Engineer: An isoleucine on an exposed strand edge sits in the middle of this site on Alba, a nucleoid protein from Desulfurococcaceae. The target sequence is: MSSERVLNVGRKSLDDYIVEVILMFQEGSERVVLKGVGPYISRAVDLYNALVSRMGDSVELVKVGIGSERIKGRMKPFIAIEIRKKY

The starting design, a 92-residue minibinder, is: HMTKQELLKVVLAVVAEMIRRLPEFPDVLSIEVEATPEGYEIETRFVKGGKEKVKRKKLKNLRAALKYLKKVAKKMNVSEEGIRKLDEAIAS

Folding the sequences together gives this model.
């Protein structure tokens, strides 16, 4: 039904990631998942806080998840923060 | 009442404690908290008897959802500080 995009959070600046998320919404995505793996978990949270600060009520938290996944033979913890645009 | 930012901060603080314990619980694959029109849904994916299982718990509000997360966190031996943060969130 609605399209969903995943943004894998790494070392880019938060401003660069904010631009990427805005573009995903402008391109018609209704939901964006901010995914942070291992050392990037805290950065995924930082990005969410920055998006809320920038966009206010235009962004809504839908889902927060944690887990472990195999990456290149290693189990790594992750966080996934799903947001949607409201307007 | 809590703002959406404060709510996420509480949820993230809880899951941050649980995420540190995840390697000690290889059978737990994921834990998700989703906001729904009716409240919240917590989905746990785990391995039992060599098979992947999914458990879904529907909760009416954030307070109930945080109480359920506290039960899960206790099963994962989350620290006393982590449990205290959960208790503070539940009480607010």
């Amino acid at each position: 039904m609605s399209s969903e995009r995943v943004l894998n959070v790494g070392r880019k600046s938060l401003d660069d990631y904010i631009v990427e998320v805005i573009l995903m919404f402008q391109e018609g995505s209704e939901r964006v998942v901010l995914k942070g793996v291992g050392p990037y978990i805290s950065r995924a949270v930082d990005l969410y806080n920055a998006l809320v600060s920038r966009m206010g009520d235009s962004v809504e938290l839908v889902k927060v998840g944690i887990g472990s996944e195999r990456i290149k033979g290693r189990m790594k913890p992750f966080i996934a923060i799903e947001i949607r645009k409201k307007y | 009442h809590m703002t959406k930012q404060e709510l996420l901060k509480v949820v993230l603080a809880v899951v941050a404690e649980m995420i540190r314990r995840l390697p000690e619980f290889p059978d737990v694959l994921s834990i998700e908290v989703e906001a729904t029109p009716e409240g919240y849904e917590i989905e746990t994916r785990f391995v039992k008897g060599g098979k992947e299982k999914v458990k879904r718990k529907k909760l009416k509000n954030l307070r109930a959802a945080l109480k359920y997360l506290k039960k899960v966190a206790k099963k994962m031996n989350v620290s006393e500080e982590g449990i205290r943060k959960l208790d503070e969130a539940i009480a607010s």

How do they fit together?

Analyst: The structures and the effects on binding are all computed, so treat them as plausible estimates, not measurements. The binder's first strand pairs with the target's edge strand, with backbone hydrogen bonds from binder L29, I31, V33 and A35 to target S68, I66, V64 and V62, respectively. The binder's first helix covers the hydrophobic surface alongside, including target I41, V45, Y48 and your isoleucine, I66. Each step is compared with the reference, meaning the best design so far.

Engineer: What does I31L do in the binder's strand?

Analyst: Predicted affinity is essentially unchanged. Leucine keeps the backbone hydrogen bond to target I66 and adds packing against it, while binder E34 loses contact with target V62. The two similar hydrophobic side chains seem interchangeable here, and the reference keeps I31.

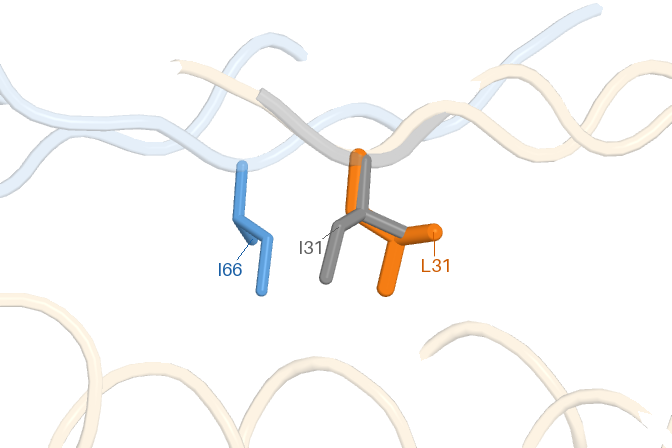
I31L beside target I66, with the old side chain in gray, the new one in orange and the target in blue. Only one of the repeated predictions is pictured each time, with dashes for its possible hydrogen bonds; the text follows the consensus of the predictions, so the two can differ.

Engineer: And L29T, earlier in that strand?

Analyst: It is expected to reduce affinity, so L29 stays. The backbone bond to target S68 survives. Binder L12 gains contacts with target Y48, V64 and I81, while binder L8 leaves Y48 and E34 leaves target V62. These mixed shifts do not clearly explain the decline.

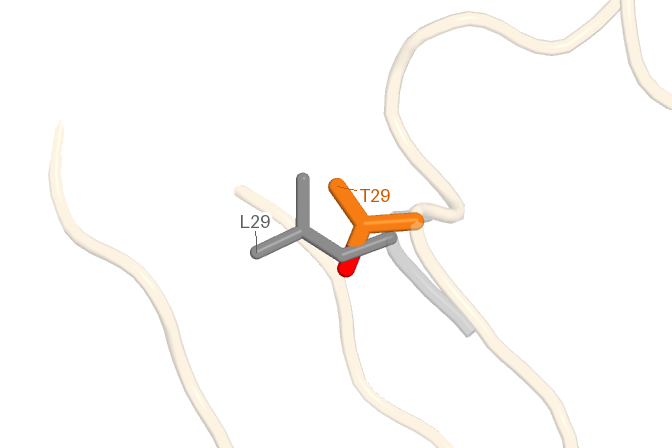
L29T, with no target residue near enough to be drawn.

Engineer: What about a charged residue, with I31R?

Analyst: That variant is a poorer predicted binder and is set aside. Arginine still pairs with the backbone of target I66, but binder V15 loses its contact with I66, and E34 its contact with target V62. Binder L12 and I19 do reach target Y48 and I79, respectively. A charge probably sits badly beside this hydrophobic patch.

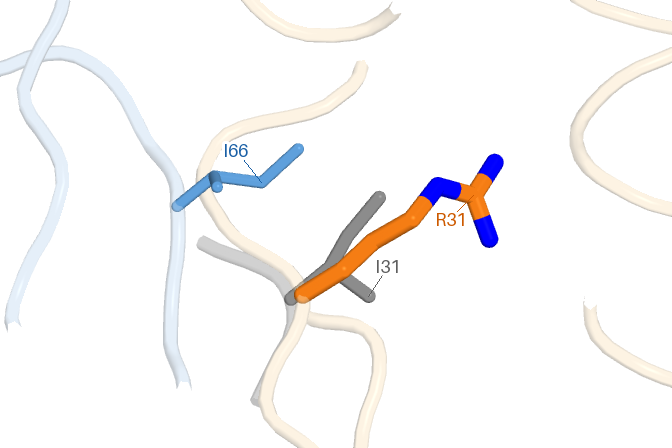
I31R next to target I66.

Engineer: Moving to the binder's helix, how does V15I fare?

Analyst: It is computed to be neutral, and the reference stands. Valine touches target I66, and isoleucine extends to V64 as well. Adding a carbon to a side chain that still branches next to the backbone apparently changes little.

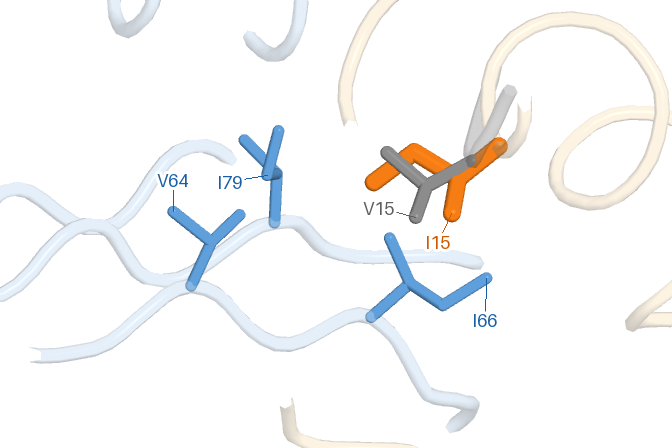
V15I with target V64, I66 and I79.

Engineer: And V15M at the same position?

Analyst: Predicted affinity increases greatly, and this becomes the reference. Where valine meets only I66, methionine lies along target V64, G65 and I66. Glycine has no side chain, so a long, flexible, nonpolar group can plausibly settle close to the strand there. Methionine also generally suits a helix better than valine or isoleucine.

Other helix contacts shift too. Binder Q5 hydrogen-bonds to the backbone of target G56, K9 meets target N49, and L12 takes over target Y48 from L8 while leaving V45. On the strand, binder E34 loses target V62.

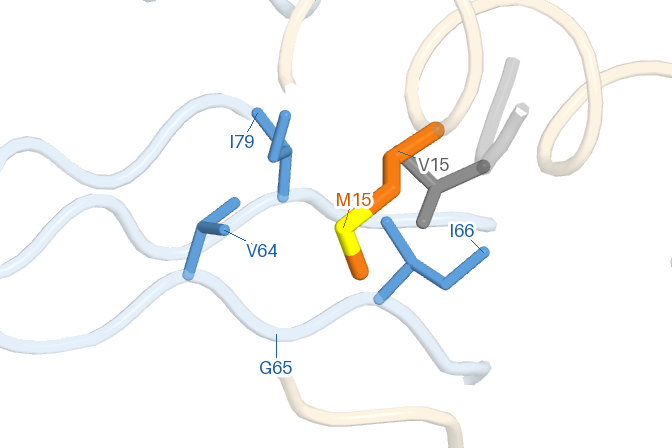
V15M with target V64, G65, I66 and I79.

Engineer: With M15 in place, what comes of I31F?

Analyst: Predicted affinity holds level, so I31 remains. In this reference, isoleucine both hydrogen-bonds to target I66 and rests against it, and phenylalanine does the same. Target L61 passes from binder L12 to L8. There seems to be room for a ring, but no reward for it.

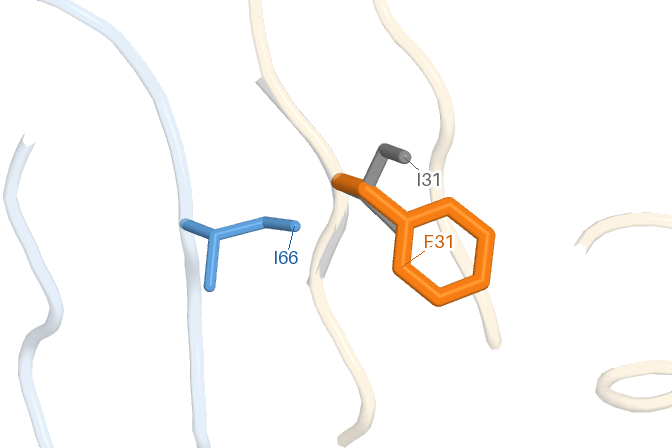
I31F alongside target I66.

Engineer: What does reversing a charge on the strand with E34K do?

Analyst: No real change in affinity is expected, and E34 is retained. Either side chain lies against target K63, and target L61 again trades binder L12 for L8. Putting lysine beside lysine might look costly, but E34 has no modelled salt bridge to lose, which may be why its charge matters little.

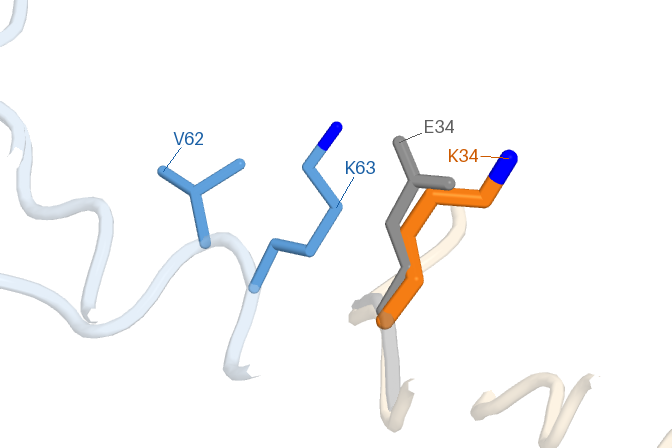
E34K near target V62 and K63.

Engineer: How about L12Y in the helix?

Analyst: The substitution is computed to be unfavorable and is dropped. Leucine sits among target Y48, L61, V64 and I81. Tyrosine keeps these except L61, and binder Q5 loses its hydrogen bond to target G56. This largely nonpolar pocket may have trouble accommodating a ring tipped with a hydroxyl.

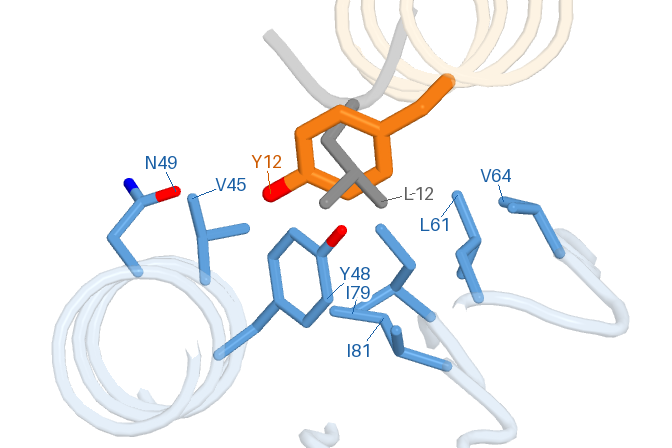
L12Y among target residues including Y48, L61, V64 and I81.

Engineer: What happens with V33Q in the strand?

Analyst: It is a comparable predicted binder, so the reference is unchanged. Glutamine preserves the hydrogen bond to target V64, as it can when only backbone atoms are involved. Binder M15 slips off target G65, and L8 replaces L12 against target L61, with no evident net effect.

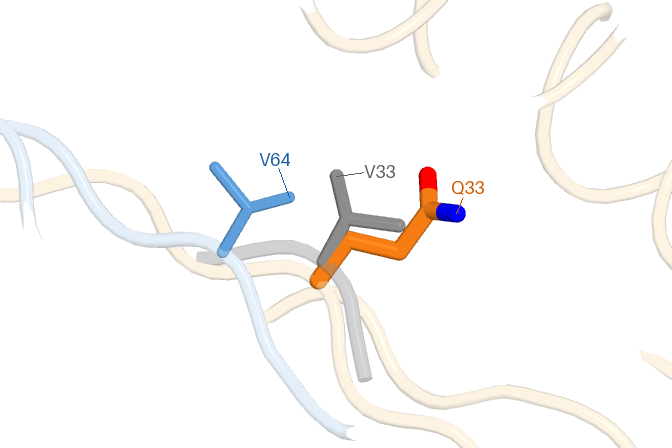
V33Q opposite target V64.

Engineer: And M15Y, back on the helix?

Analyst: Predicted affinity decreases, and M15 stays. Tyrosine covers target V64, G65 and I66 as methionine does, and even adds a hydrogen bond to the V64 backbone. However, binder Q5, K9 and L12 lose their respective contacts with target G56, N49 and Y48. Instead, binder K4 meets target L61, and L8 meets Y48 and V64. My inference is that fitting the hydroxyl pushes the helix into a less suitable position.

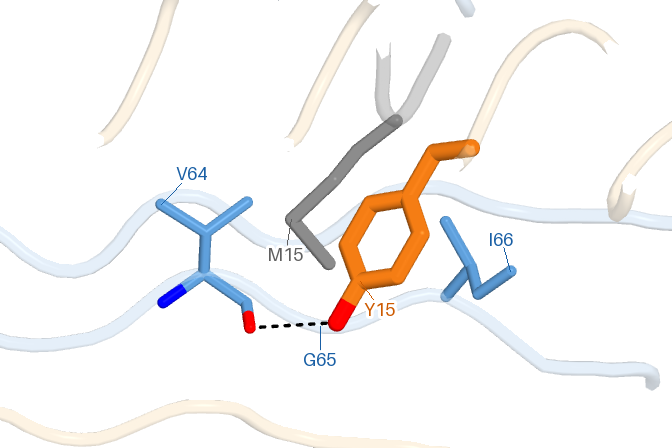
M15Y with target V64, G65 and I66.

Engineer: Where does V33L come out?

Analyst: It is expected to enhance affinity, and it joins M15 in the new reference. The backbone bond to target V64 persists, and the only contact change is that binder M15 leaves target G65, so the contacts do not account for the gain. Leucine may fill space beside the paired strands better than the smaller valine or the polar glutamine.

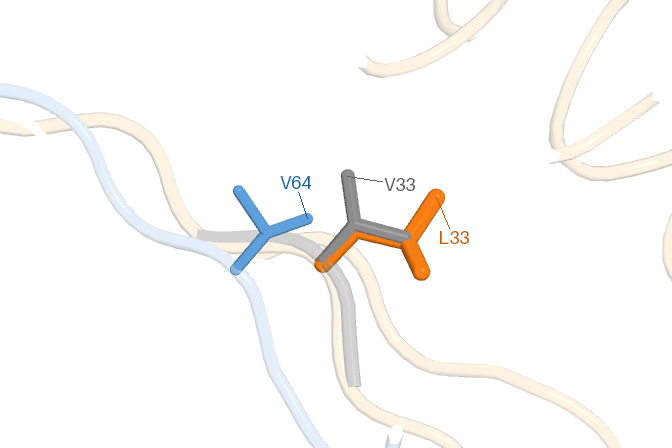
V33L opposite target V64.

Engineer: On that background, what is the effect of M15F?

Analyst: Computed affinity is about the same, and methionine is kept. Both side chains rest on target V64 and I66. That suggests tyrosine's difficulty lies in its hydroxyl more than its ring, although the two variants also differ at binder position 33.

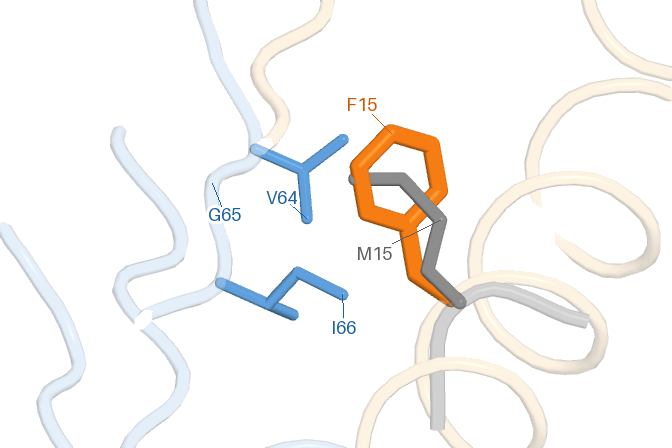
M15F with target V64, G65 and I66.

Engineer: And the same ring a turn earlier, L12F?

Analyst: This is neither a better nor a poorer predicted binder, so L12 remains. Phenylalanine keeps target Y48, L61, V64 and I81 and adds V45 and I79. Binder L29 gains a backbone bond to target S68, and L33 packs against V64. Meanwhile, binder Q5 loses its bond to target G56, and K9 parts from N49, so gains and losses may cancel. Here too, the ring is tolerated without the hydroxyl.

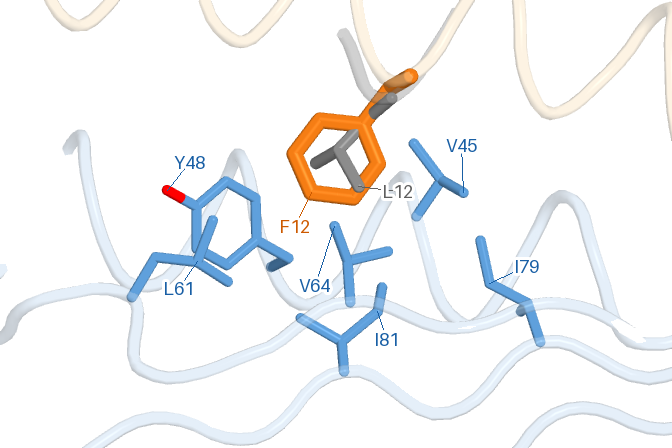
L12F among target V45, Y48, L61, V64, I79 and I81.

Engineer: What about I19A, farther along the helix?

Analyst: It is computed to be favorable and is carried forward with M15 and L33. Isoleucine touches target I41, I66, P77 and I79, whereas alanine keeps only I41 and I66. Yet binder L22 now reaches target I66 and P77, and binder P23 also meets P77. Binder M18 loses I66, and A35 loses its packing against target V62. The small, helix-friendly alanine probably lets this end of the helix lean closer to the target.

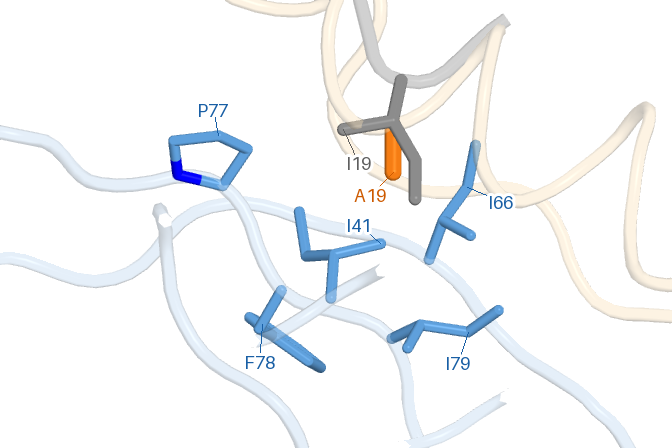
I19A with target I41, I66, P77, F78 and I79.

Engineer: How does P23E, at that end of the helix, compare?

Analyst: Predicted affinity hardly moves, and P23 stays. Proline touches target P77, while glutamate finds no lasting partner on the target. The contact between the prolines therefore looks dispensable, and is unlikely to be the main reason for the previous step's result.

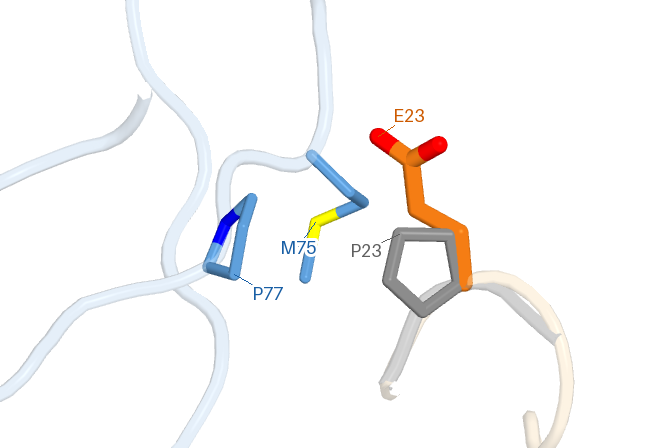
P23E near target M75 and P77.

Engineer: And I31Y in the strand?

Analyst: The computed effect is neutral, leaving the reference as it is. Tyrosine keeps both the backbone bond and the packing with target I66. Binder M18 regains I66, while L8 loses target L61. Unlike positions 12 and 15, this position accepts tyrosine, perhaps because the hydroxyl can point toward solvent.

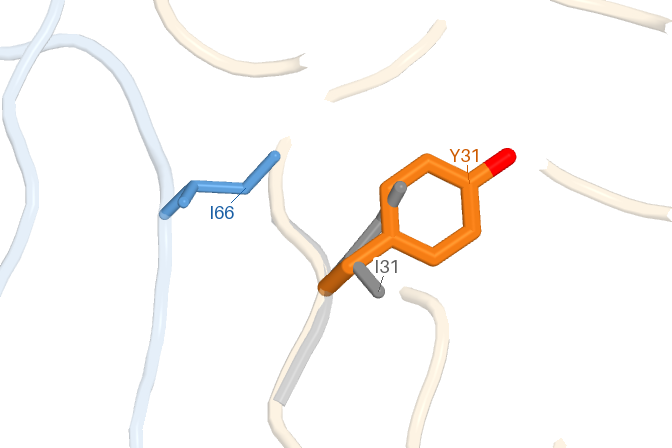
I31Y alongside target I66.

Engineer: Which design ranks highest overall?

Analyst: The one carrying V15M, V33L and I19A. It is a far better predicted binder than the start, and its interface is modelled with confidence. Its sequence is: HMTKQELLKVVLAVMAEMARRLPEFPDVLSIELEATPEGYEIETRFVKGGKEKVKRKKLKNLRAALKYLKKVAKKMNVSEEGIRKLDEAIAS

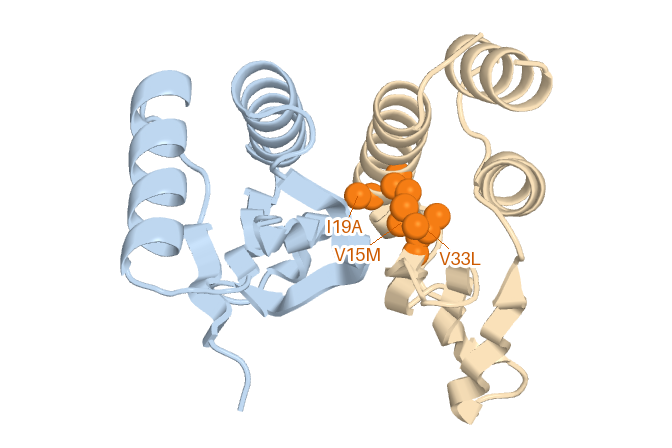
The whole final complex, with the target in pale blue, the binder in pale orange and the side chains that differ from the start as orange spheres.

Engineer: So what does this target want from a binder?

Analyst: The predictions favor a strand paired with the target's edge and a helix covering the hydrophobic surface beside it. Binder positions 31, 33 and 35 supply the backbone bonds to target I66, V64 and V62. Position 31 accepts aliphatic or aromatic side chains, but arginine is disfavored. Leucine is preferred over valine or glutamine at 33, and over threonine at 29. Position 34 takes either charge, and 23 can do without its target contact.

On the helix, they favor leucine or phenylalanine at 12, facing target Y48, V64 and I81, and methionine or phenylalanine at 15, lying over target V64 and I66. Tyrosine is best avoided at both, and valine and isoleucine fall short at 15. At 19 they favor the small alanine against target I41 and I66, apparently so that binder L22 can close in on target I66 and P77.